# Reading the edits of a minibinder against a TlpA family disulfide reductase

The target is a TlpA family protein disulfide reductase from a Gammaproteobacteria bacterium.

Target sequence: MGVRKFGLLLLLLVSLPAWSSEPIDFSYPDLDGKQVRLSDYRGKWVVVNFWATWCPPCLQEMPDLDMFHTERSQKDAVVLGLNDEKLSADRLKSFLKDYDIGYPVLQVPRDETTVFGPVNVLPTTYLVSPEGKVVAAQKGLITADGISRFIAGHH

Starting minibinder sequence: DEEIRIMKFIFQYIFEIFYKRYKEIKEEYEENPDDEEIEEIYEIFQYLFEMFQEMFREFMEFLRELQ

A model of the two together, with the target as the first chain:
Amino acid sequence: MGVRKFGLLLLLLVSLPAWSSEPIDFSYPDLDGKQVRLSDYRGKWVVVNFWATWCPPCLQEMPDLDMFHTERSQKDAVVLGLNDEKLSADRLKSFLKDYDIGYPVLQVPRDETTVFGPVNVLPTTYLVSPEGKVVAAQKGLITADGISRFIAGHH
Amino acid sequence: DEEIRIMKFIFQYIFEIFYKRYKEIKEEYEENPDDEEIEEIYEIFQYLFEMFQEMFREFMEFLRELQ
Repeated sequence: MGVRKFGLLLLLLVSLPAWSSEPIDFSYPDLDGKQVRLSDYRGKWVVVNFWATWCPPCLQEMPDLDMFHTERSQKDAVVLGLNDEKLSADRLKSFLKDYDIGYPVLQVPRDETTVFGPVNVLPTTYLVSPEGKVVAAQKGLITADGISRFIAGHH
Repeated sequence: DEEIRIMKFIFQYIFEIFYKRYKEIKEEYEENPDDEEIEEIYEIFQYLFEMFQEMFREFMEFLRELQ
């Protein structure tokens, strides 16, 4: 009997990145220490962006993400930046101010695996539907136009 | 102080070179998802880039503590 992989076994082994899975949630502090929950944004698209201050391509995309957030946050979509660095909230605030970034950034413990599983490449961006389901992921640079096109085409 | 800033700049530049190569390999895989040789190359390079990125993070955090 040769090596055969059944679709059912593959589904179980790779179910962690299932984009049509159950709604997800998390709760992490923002830079003022307020717990922010993903479920607080039900009804809106949520762009969850994993980034770090040492990550040049992360910093390259952040102005575009900020523009997207500024344009959509009072309507139908928000950006949440997740950061696991050993930086104080005050130092991270100062960094974001210097880069003129206004979307919320949440501090995630470095040794904690989030509901998204391991994030081993930065930047990595997940798109979460208004129902709380992960519907897309992108390792590497992303653009506001790309996000907008995905949202417009999603049904 | 200036030496630390110069080292940070050099290592960030090296990171960008490595990231650019990773992106190119990833794009080739995405354009040819059924090609087993391209998939194997991408999987290997993905692993190597993940290890590099972790080492780079530790080094950049170390340099930040020196400032």

Every structure and binding outcome described here is a computational prediction, and none comes from an experiment.

## 1. E40R

The E40R mutant ranks level with the template, meaning the current best design, and is not kept. Position 40, in the binder's second helix, makes no lasting contact with the target as glutamate or arginine, which probably explains why reversing its charge matters little. A new salt bridge from binder Glu54 to target Arg110 brings no evident benefit.

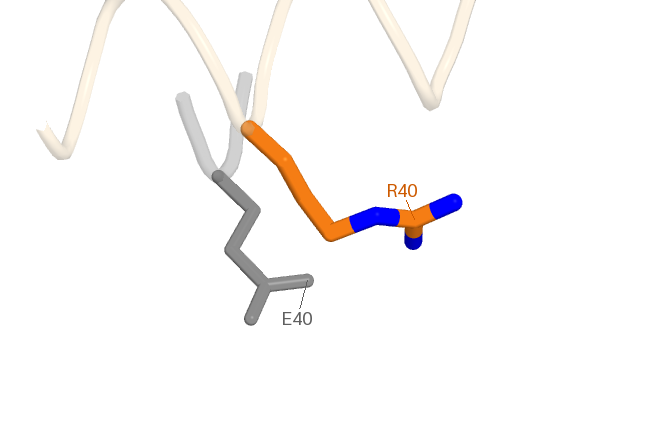
E40R, with no target residue near enough to draw; close-ups show old side chains in gray, new ones in orange and target residues in blue. The close-ups each come from a single predicted structure, whose polar contacts are dashed; the text follows the consensus of the predictions, so the two can differ.

## 2. R64Q

R64Q leaves the ranking essentially unchanged, so the template stays. Near the end of the second helix, Arg64 hydrogen-bonds to target Thr53, forms a salt bridge with Glu85 and rests against Leu87. Glutamine only grazes target Glu85, Leu87 and Arg91. The arginine's interactions look attractive but appear dispensable, perhaps because water competes well for such polar groups.

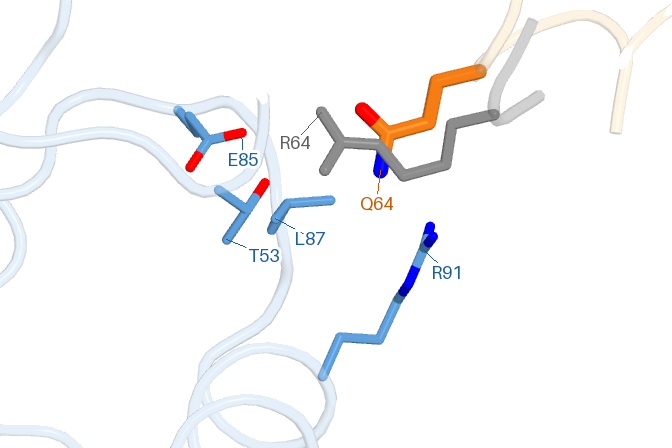
R64Q beside target Thr53, Glu85, Leu87 and Arg91.

## 3. K23M

With K23M the modelled interface improves, and this mutant becomes the template. Lys23, in the first helix, only brushes target Leu141, whereas methionine settles against Gly140. Glycine has no side chain to cover its backbone, and a flexible, nonpolar neighbor can plausibly lie there without the cost of burying a charge.

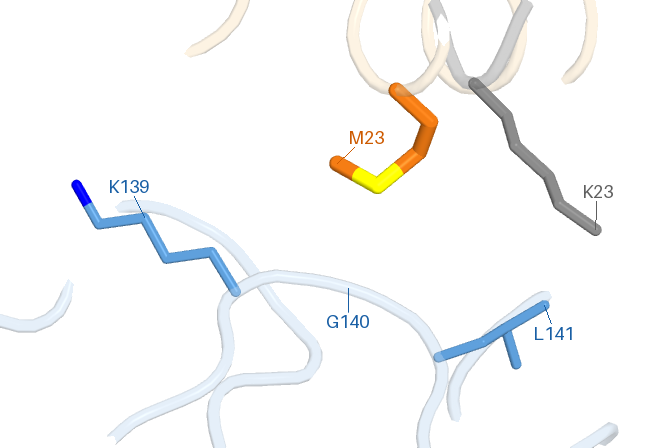
K23M beside target Lys139, Gly140 and Leu141.

## 4. K26A/D34N/E50S

K26A/D34N/E50S is expected to hurt binding and is dropped. Alanine at binder position 26 loses the lysine's contact with target Lys139. Ser50 still meets target Asn120 but, unlike glutamate, misses Val121. Position 34 sits in a binder loop, clear of the target either way. The shortened interface side chains are the likelier cause, though their effects cannot be separated here.

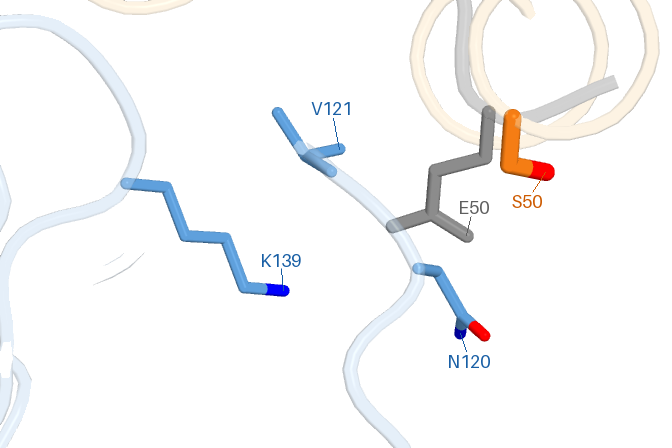
E50S beside target Asn120, Val121 and Lys139.

## 5. F15I/Y19R/R57K

The F15I/Y19R/R57K mutant ranks far lower and is discarded. No reliable binding arrangement is predicted, so only the old contacts can guide us. Binder Phe15 covers target Pro56 and Pro57, while Tyr19 lies against Pro57, Gly140 and Leu141 and hydrogen-bonds to the Leu141 backbone. Binder Arg57 leans on target Trp54 and Arg110. Aromatic faces stack well on prolines, so removing both rings may be the problem, but no edit is isolated.

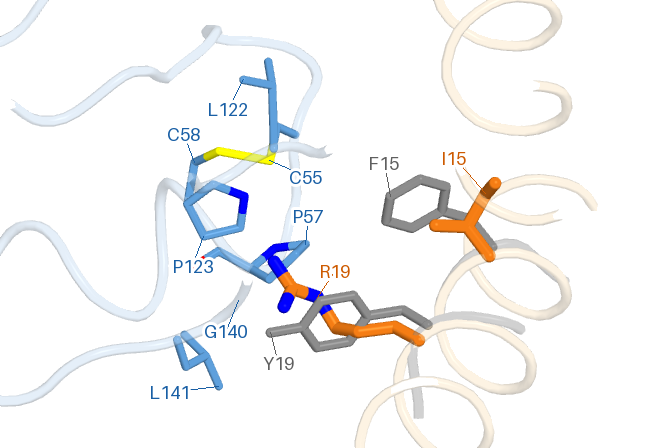
Y19R and F15I laid onto the earlier design's pose, near target Cys55, Pro57, Pro123, Gly140 and Leu141.

## 6. Y19A

Y19A alone makes the modelled interface deteriorate sharply, and the template stands. Alanine scarcely reaches target Pro57 and gives up Gly140, Leu141 and the backbone hydrogen bond. A new bond from binder Lys26 to target Gln138 does not compensate. Position 19 apparently needs enough side chain to span these target loops.

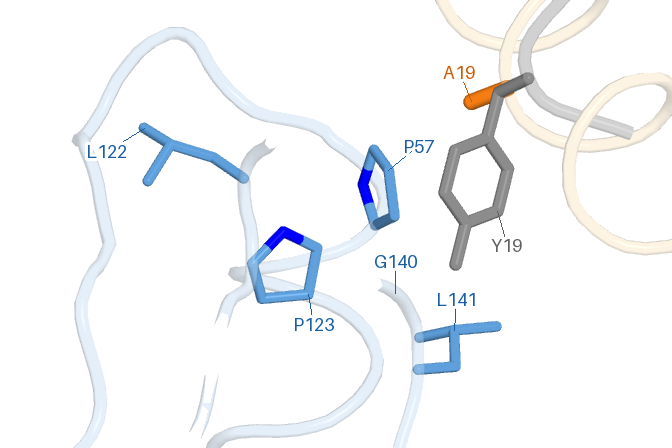
Y19A beside target Pro57, Leu122, Pro123, Gly140 and Leu141.

## 7. Y22K/E61D/R64M

Y22K/E61D/R64M is expected to hurt binding severely and is set aside. Lysine at binder position 22 retains little of the tyrosine's contact with target Val121. Asp61 preserves the salt bridge to target Arg110 and adds contact with Lys86, while Met64 keeps Leu87 but loses the bridge to Glu85.

Elsewhere, binder Gln12 gains contact with target Trp54 and binder Arg57 pairs with target Asp84, but binder Met23, Lys26 and Glu50 lose contacts. Since R64Q is tolerated, placing a charge by the nonpolar Val121 is a reasonable, unproven suspect.

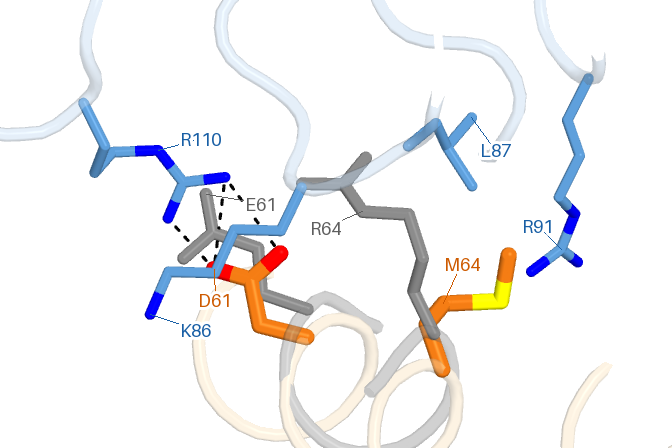
R64M and E61D, with the old binder laid onto the new pose, near target Lys86, Leu87, Arg91 and Arg110.

## 8. D34G/E50S/R64D

The D34G/E50S/R64D mutant ranks about the same as the template and does not replace it. Gly34 stays away from the target, Ser50 again meets only target Asn120, and Asp64 merely skims target Leu87 and Arg91. Binder Gln12 gains a hydrogen bond to the target's Trp54 backbone and Glu61 reaches target Lys86, while Tyr19 slips off target Leu141. E50S is tolerated in this company, which shifts suspicion in mutant 4 toward K26A.

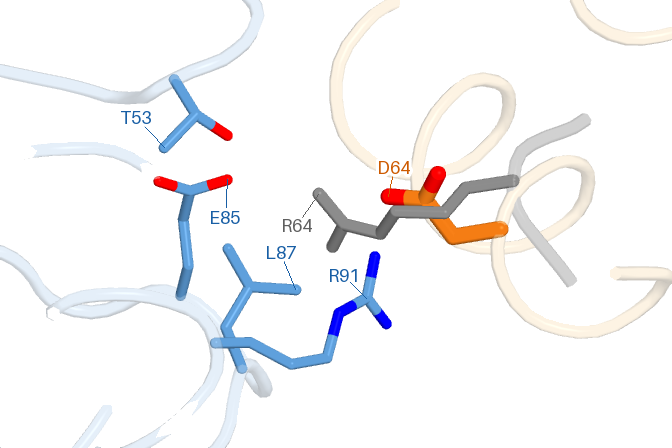
R64D beside target Thr53, Glu85, Leu87 and Arg91.

## 9. Y19H/F49L/F56T

Y19H/F49L/F56T ranks higher, and all three edits enter the template. His19 lacks the tyrosine's hydrogen bond but keeps target Pro57, Gly140 and Leu141 and adds Pro123. Leu49 has only a light touch on target Val121, and Thr56 maintains contact with target Trp54. Binder Phe15 now reaches target Cys55, and Lys26 bonds to target Gln138.

Smaller side chains may let the helices seat better, though no single edit can take the credit. Read alongside Y19A, this suggests that a ring at position 19 matters more than the tyrosine's hydrogen bond.

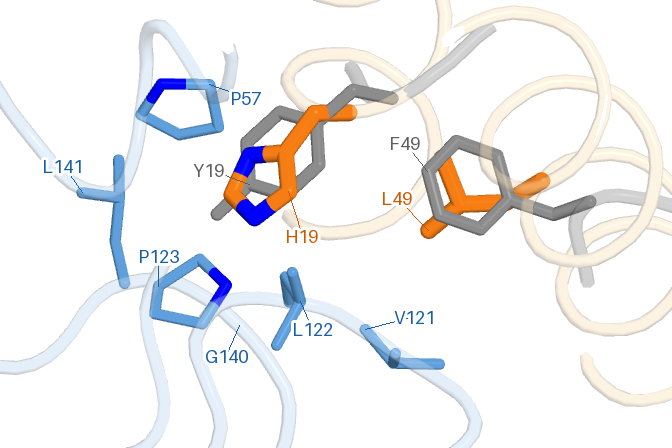
Y19H and F49L beside target Pro57, Val121, Pro123, Gly140 and Leu141.

## 10. Q53N

Q53N ranks much lower and is rejected. Binder Gln53 nestles among target Trp54, Val121 and Leu122 and hydrogen-bonds to the backbones of Asn120 and Leu122. Asparagine has the same amide on a chain one carbon shorter, and it keeps everything except the Asn120 bond. Binder Lys26 also loses contact with target Lys139. The amide's reach seems critical, as one might expect when its partners are backbone atoms with little freedom to move.

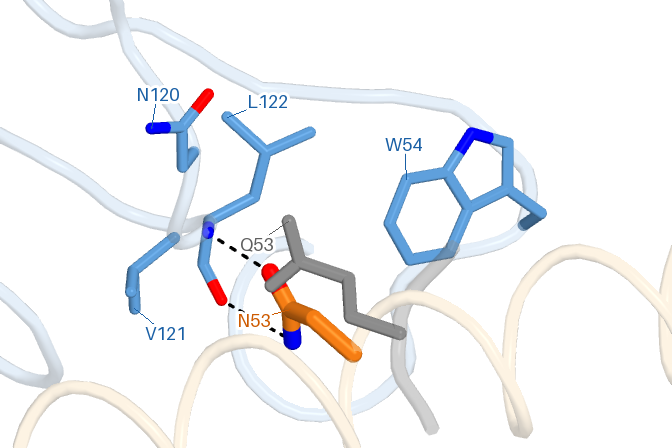
Q53N beside target Trp54, Asn120, Val121 and Leu122.

## 11. L49I/E50I/E61D

Under L49I/E50I/E61D the modelled interface deteriorates, so the template is retained. Ile49 still only grazes target Val121, Ile50 still meets Asn120, and Asp61 still pairs with Arg110. These contacts do not explain the decline. One possibility is that isoleucine and aspartate suit a helix less well than the residues they replace.

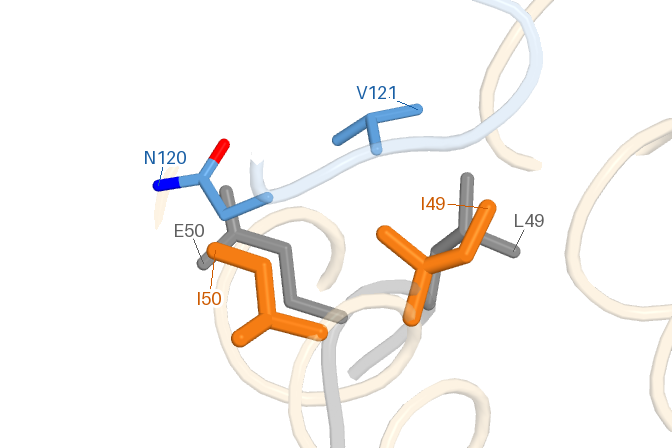
E50I and L49I beside target Asn120 and Val121.

## 12. K26Q/Q46E/E50S

K26Q/Q46E/E50S is expected to help binding, and it becomes the template. Gln26 keeps the hydrogen bond to target Gln138 and bonds to the backbone of Lys139. Glu46 retains the glutamine's contact with target Val121, adding a hydrogen bond to Asn120 and a salt bridge with Lys139. Ser50 stays against target Asn120, and binder Tyr22 gains contact with Val121.

Removing a positive charge near target Lys139 while supplying a negative one is a plausible reason for the gain, although the edits are not tested singly.

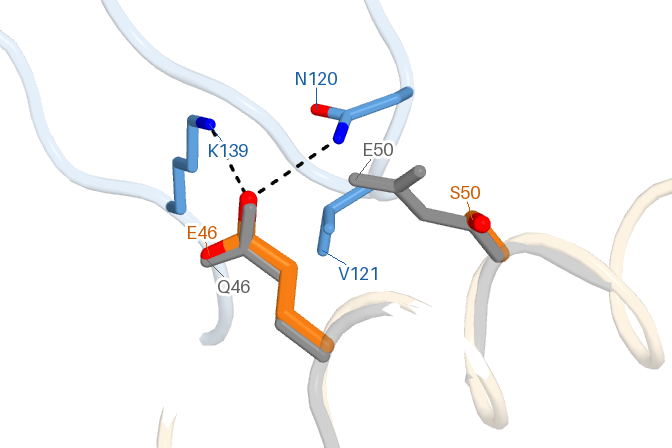
Q46E and E50S, with the old binder laid onto the new pose, near target Asn120, Val121 and Lys139.

## 13. E16L/Q26E/Q53M

The modelled interface deteriorates badly with E16L/Q26E/Q53M, which is not carried forward. Leu16 touches target Pro56 as glutamate does. Glu26 holds target Gln138 but loses the Lys139 backbone bond. Met53 occupies the glutamine's site without its hydrogen bonds to the target's Asn120 and Leu122 backbones. Binder Tyr22 and Glu46 also let go of target Val121, and Glu46 loses its Asn120 bond. Given Q53N, the missing amide at position 53 probably contributes.

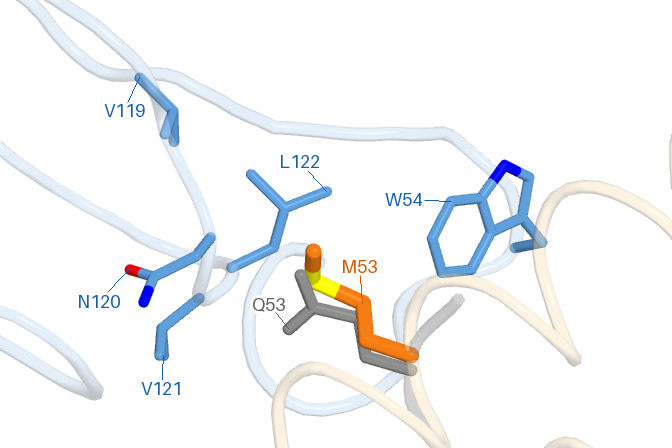
Q53M beside target Trp54, Val119, Asn120, Val121 and Leu122.

## 14. M60K

M60K is expected to hurt binding substantially, and Met60 stays. Both side chains lie against target Trp54, but lysine brings a charge to a spot that seems to prefer a nonpolar partner. Binder Gln12 loses its bond to the Trp54 backbone and Glu46 its bond to target Asn120, while Ser50 gains one to the Asn120 backbone. A contact can persist even when its chemistry becomes less suitable.

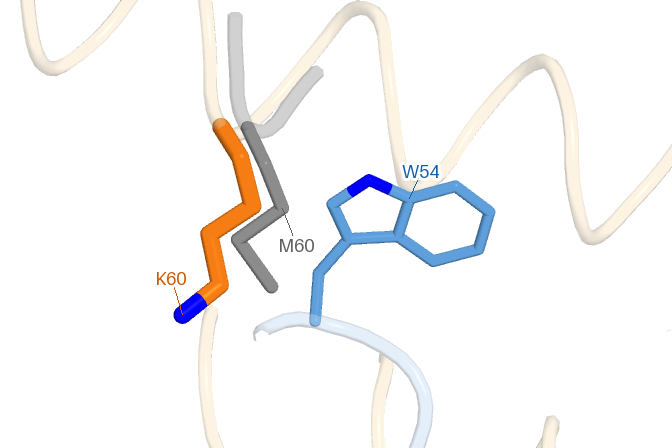
M60K beside target Trp54.

## 15. R64L

R64L makes no appreciable difference to the ranking, and the template keeps its arginine. Leucine rests against target Lys86 and Leu87. It forfeits the salt bridge with target Glu85 but also removes a positive charge near Arg91, and these effects may roughly cancel.

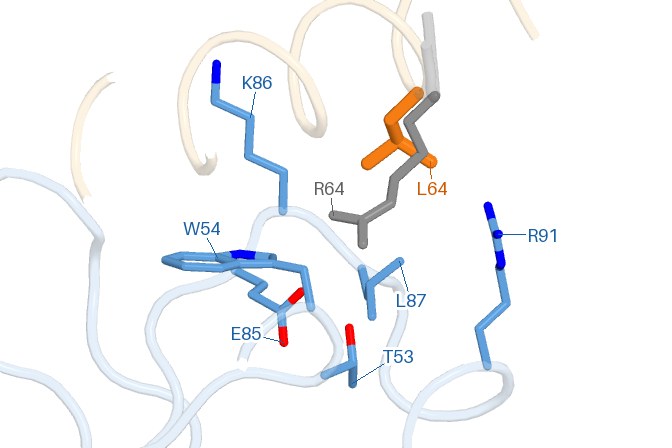
R64L beside target Glu85, Lys86, Leu87 and Arg91.

## 16. Q26N/E46V/R64K

Q26N/E46V/R64K ranks far below the template and is dropped. Asn26 hardly reaches target Gln138 and loses the glutamine's hydrogen bonds. Val46 only skims target Asn120 and Val121 and cannot pair with Lys139. Lys64 preserves the contacts with target Glu85 and Leu87.

Binder Tyr22 trades target Val121 for a bond to the Lys139 backbone, and Gln53 loses its Asn120 bond. As position 64 is tolerant, the damage probably comes from dismantling the polar network at positions 26 and 46.

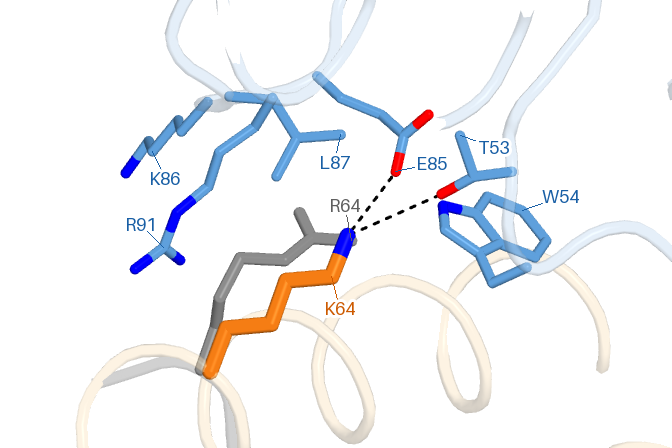
R64K beside target Glu85, Lys86, Leu87 and Arg91.

## 17. Q12L/M23F/Q53E

Q12L/M23F/Q53E is expected to hurt binding greatly and is not adopted. Leu12 touches target Trp54 but gives up its backbone bond and the Pro56 contact. Phe23 only brushes target Leu141, where methionine covers both Gly140 and Leu141. Glu53 keeps the bond to the target's Leu122 backbone but loses Asn120, consistent with a carboxylate's inability to donate a hydrogen bond.

Binder His19 leaves target Gly140 and Leu141 and bonds to the Leu122 backbone, while Glu16 leaves target Pro56. Any of the edits could contribute.

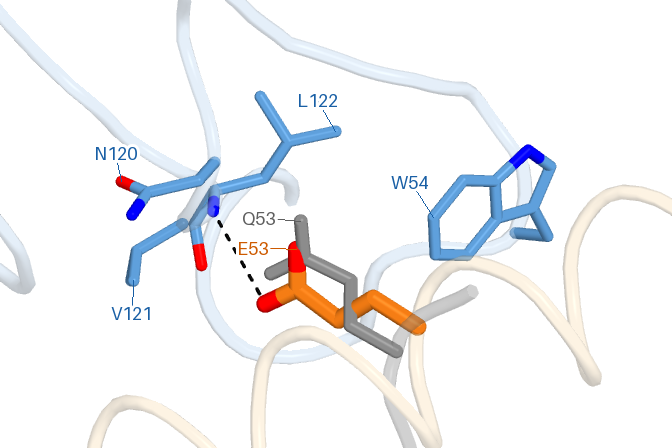
Q53E beside target Trp54, Asn120, Val121 and Leu122.

## 18. R64D

The R64D mutant ranks on a par with the template, which remains in place. Aspartate loses the salt bridge to target Glu85 and only grazes Leu87 and Arg91, and the binder shifts its pose. That even a charge reversal is tolerated suggests position 64 contributes little overall.

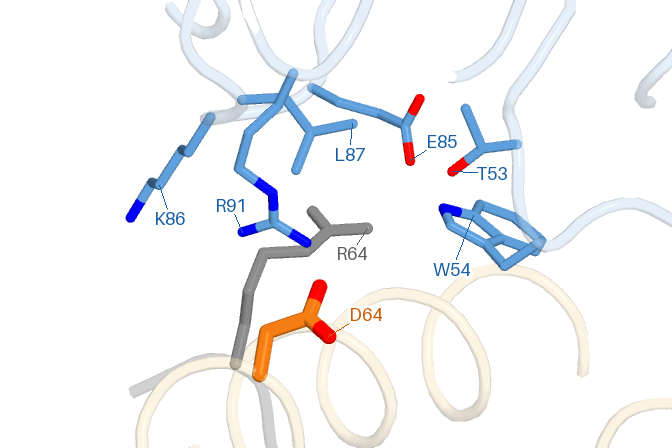
R64D near target Thr53, Glu85, Lys86, Leu87 and Arg91.

## 19. E16L/Y22H/L49A

With E16L/Y22H/L49A the modelled interface deteriorates steeply, and the mutant is discarded. Leu16 makes only glancing contact with target Pro56 and Pro57. His22 keeps target Val121 but loses Lys139, and Ala49 no longer reaches Val121. Binder Gln26 loses target Gln138 and Glu46 loses target Asn120 and Val121, although Arg64 gains contact with target Arg91. Thinner packing around Val121 may unsettle the nearby polar network, but E16L cannot be excluded.

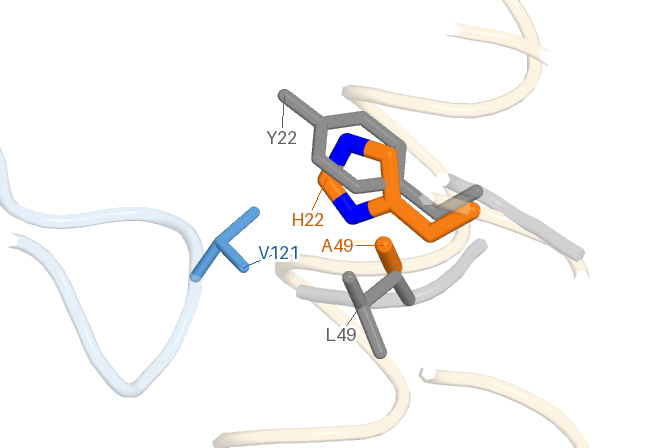
Y22H and L49A, with the old binder laid onto the new pose, near target Val121.

## What this target wants from a binder

The best design is mutant 12, carrying Y19H/K23M/K26Q/Q46E/F49L/E50S/F56T. It ranks far higher than the starting design, and its interface is predicted with confidence.

Final sequence: DEEIRIMKFIFQYIFEIFHKRYMEIQEEYEENPDDEEIEEIYEIFEYLLSMFQEMTREFMEFLRELQ

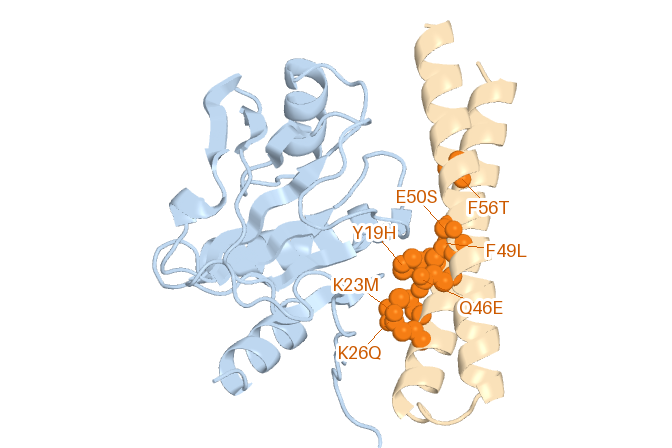
The final complex, with the target in pale blue, the binder in pale orange and side chains that differ from the start as orange spheres.

Single edits give the firmest guidance. The predictions favor glutamine at binder position 53, with the reach to bond to the target's Asn120 and Leu122 backbones. They favor methionine over lysine both at position 60, against target Trp54, and at position 23, against target Gly140. Position 19 appears to need a ring, histidine or tyrosine, spanning target Pro57, Gly140 and Leu141.

Combined edits give softer guidance. The predictions favor keeping binder Phe15 over target Pro56 and Pro57, Gln12 at the Trp54 backbone, and Tyr22 and Leu49 around target Val121. They also favor binder Gln26 and Glu46 as polar partners for target Gln138, Lys139 and Asn120. Small side chains are accommodated at binder positions 50 and 56, while positions 34, 40 and 64 seem permissive.

The predictions argue against shortening or replacing the amide at binder position 53, stripping position 19 down to alanine, or putting lysine at position 60. More tentatively, they discourage thinning the packing around target Val121 or breaking the polar network around target Lys139.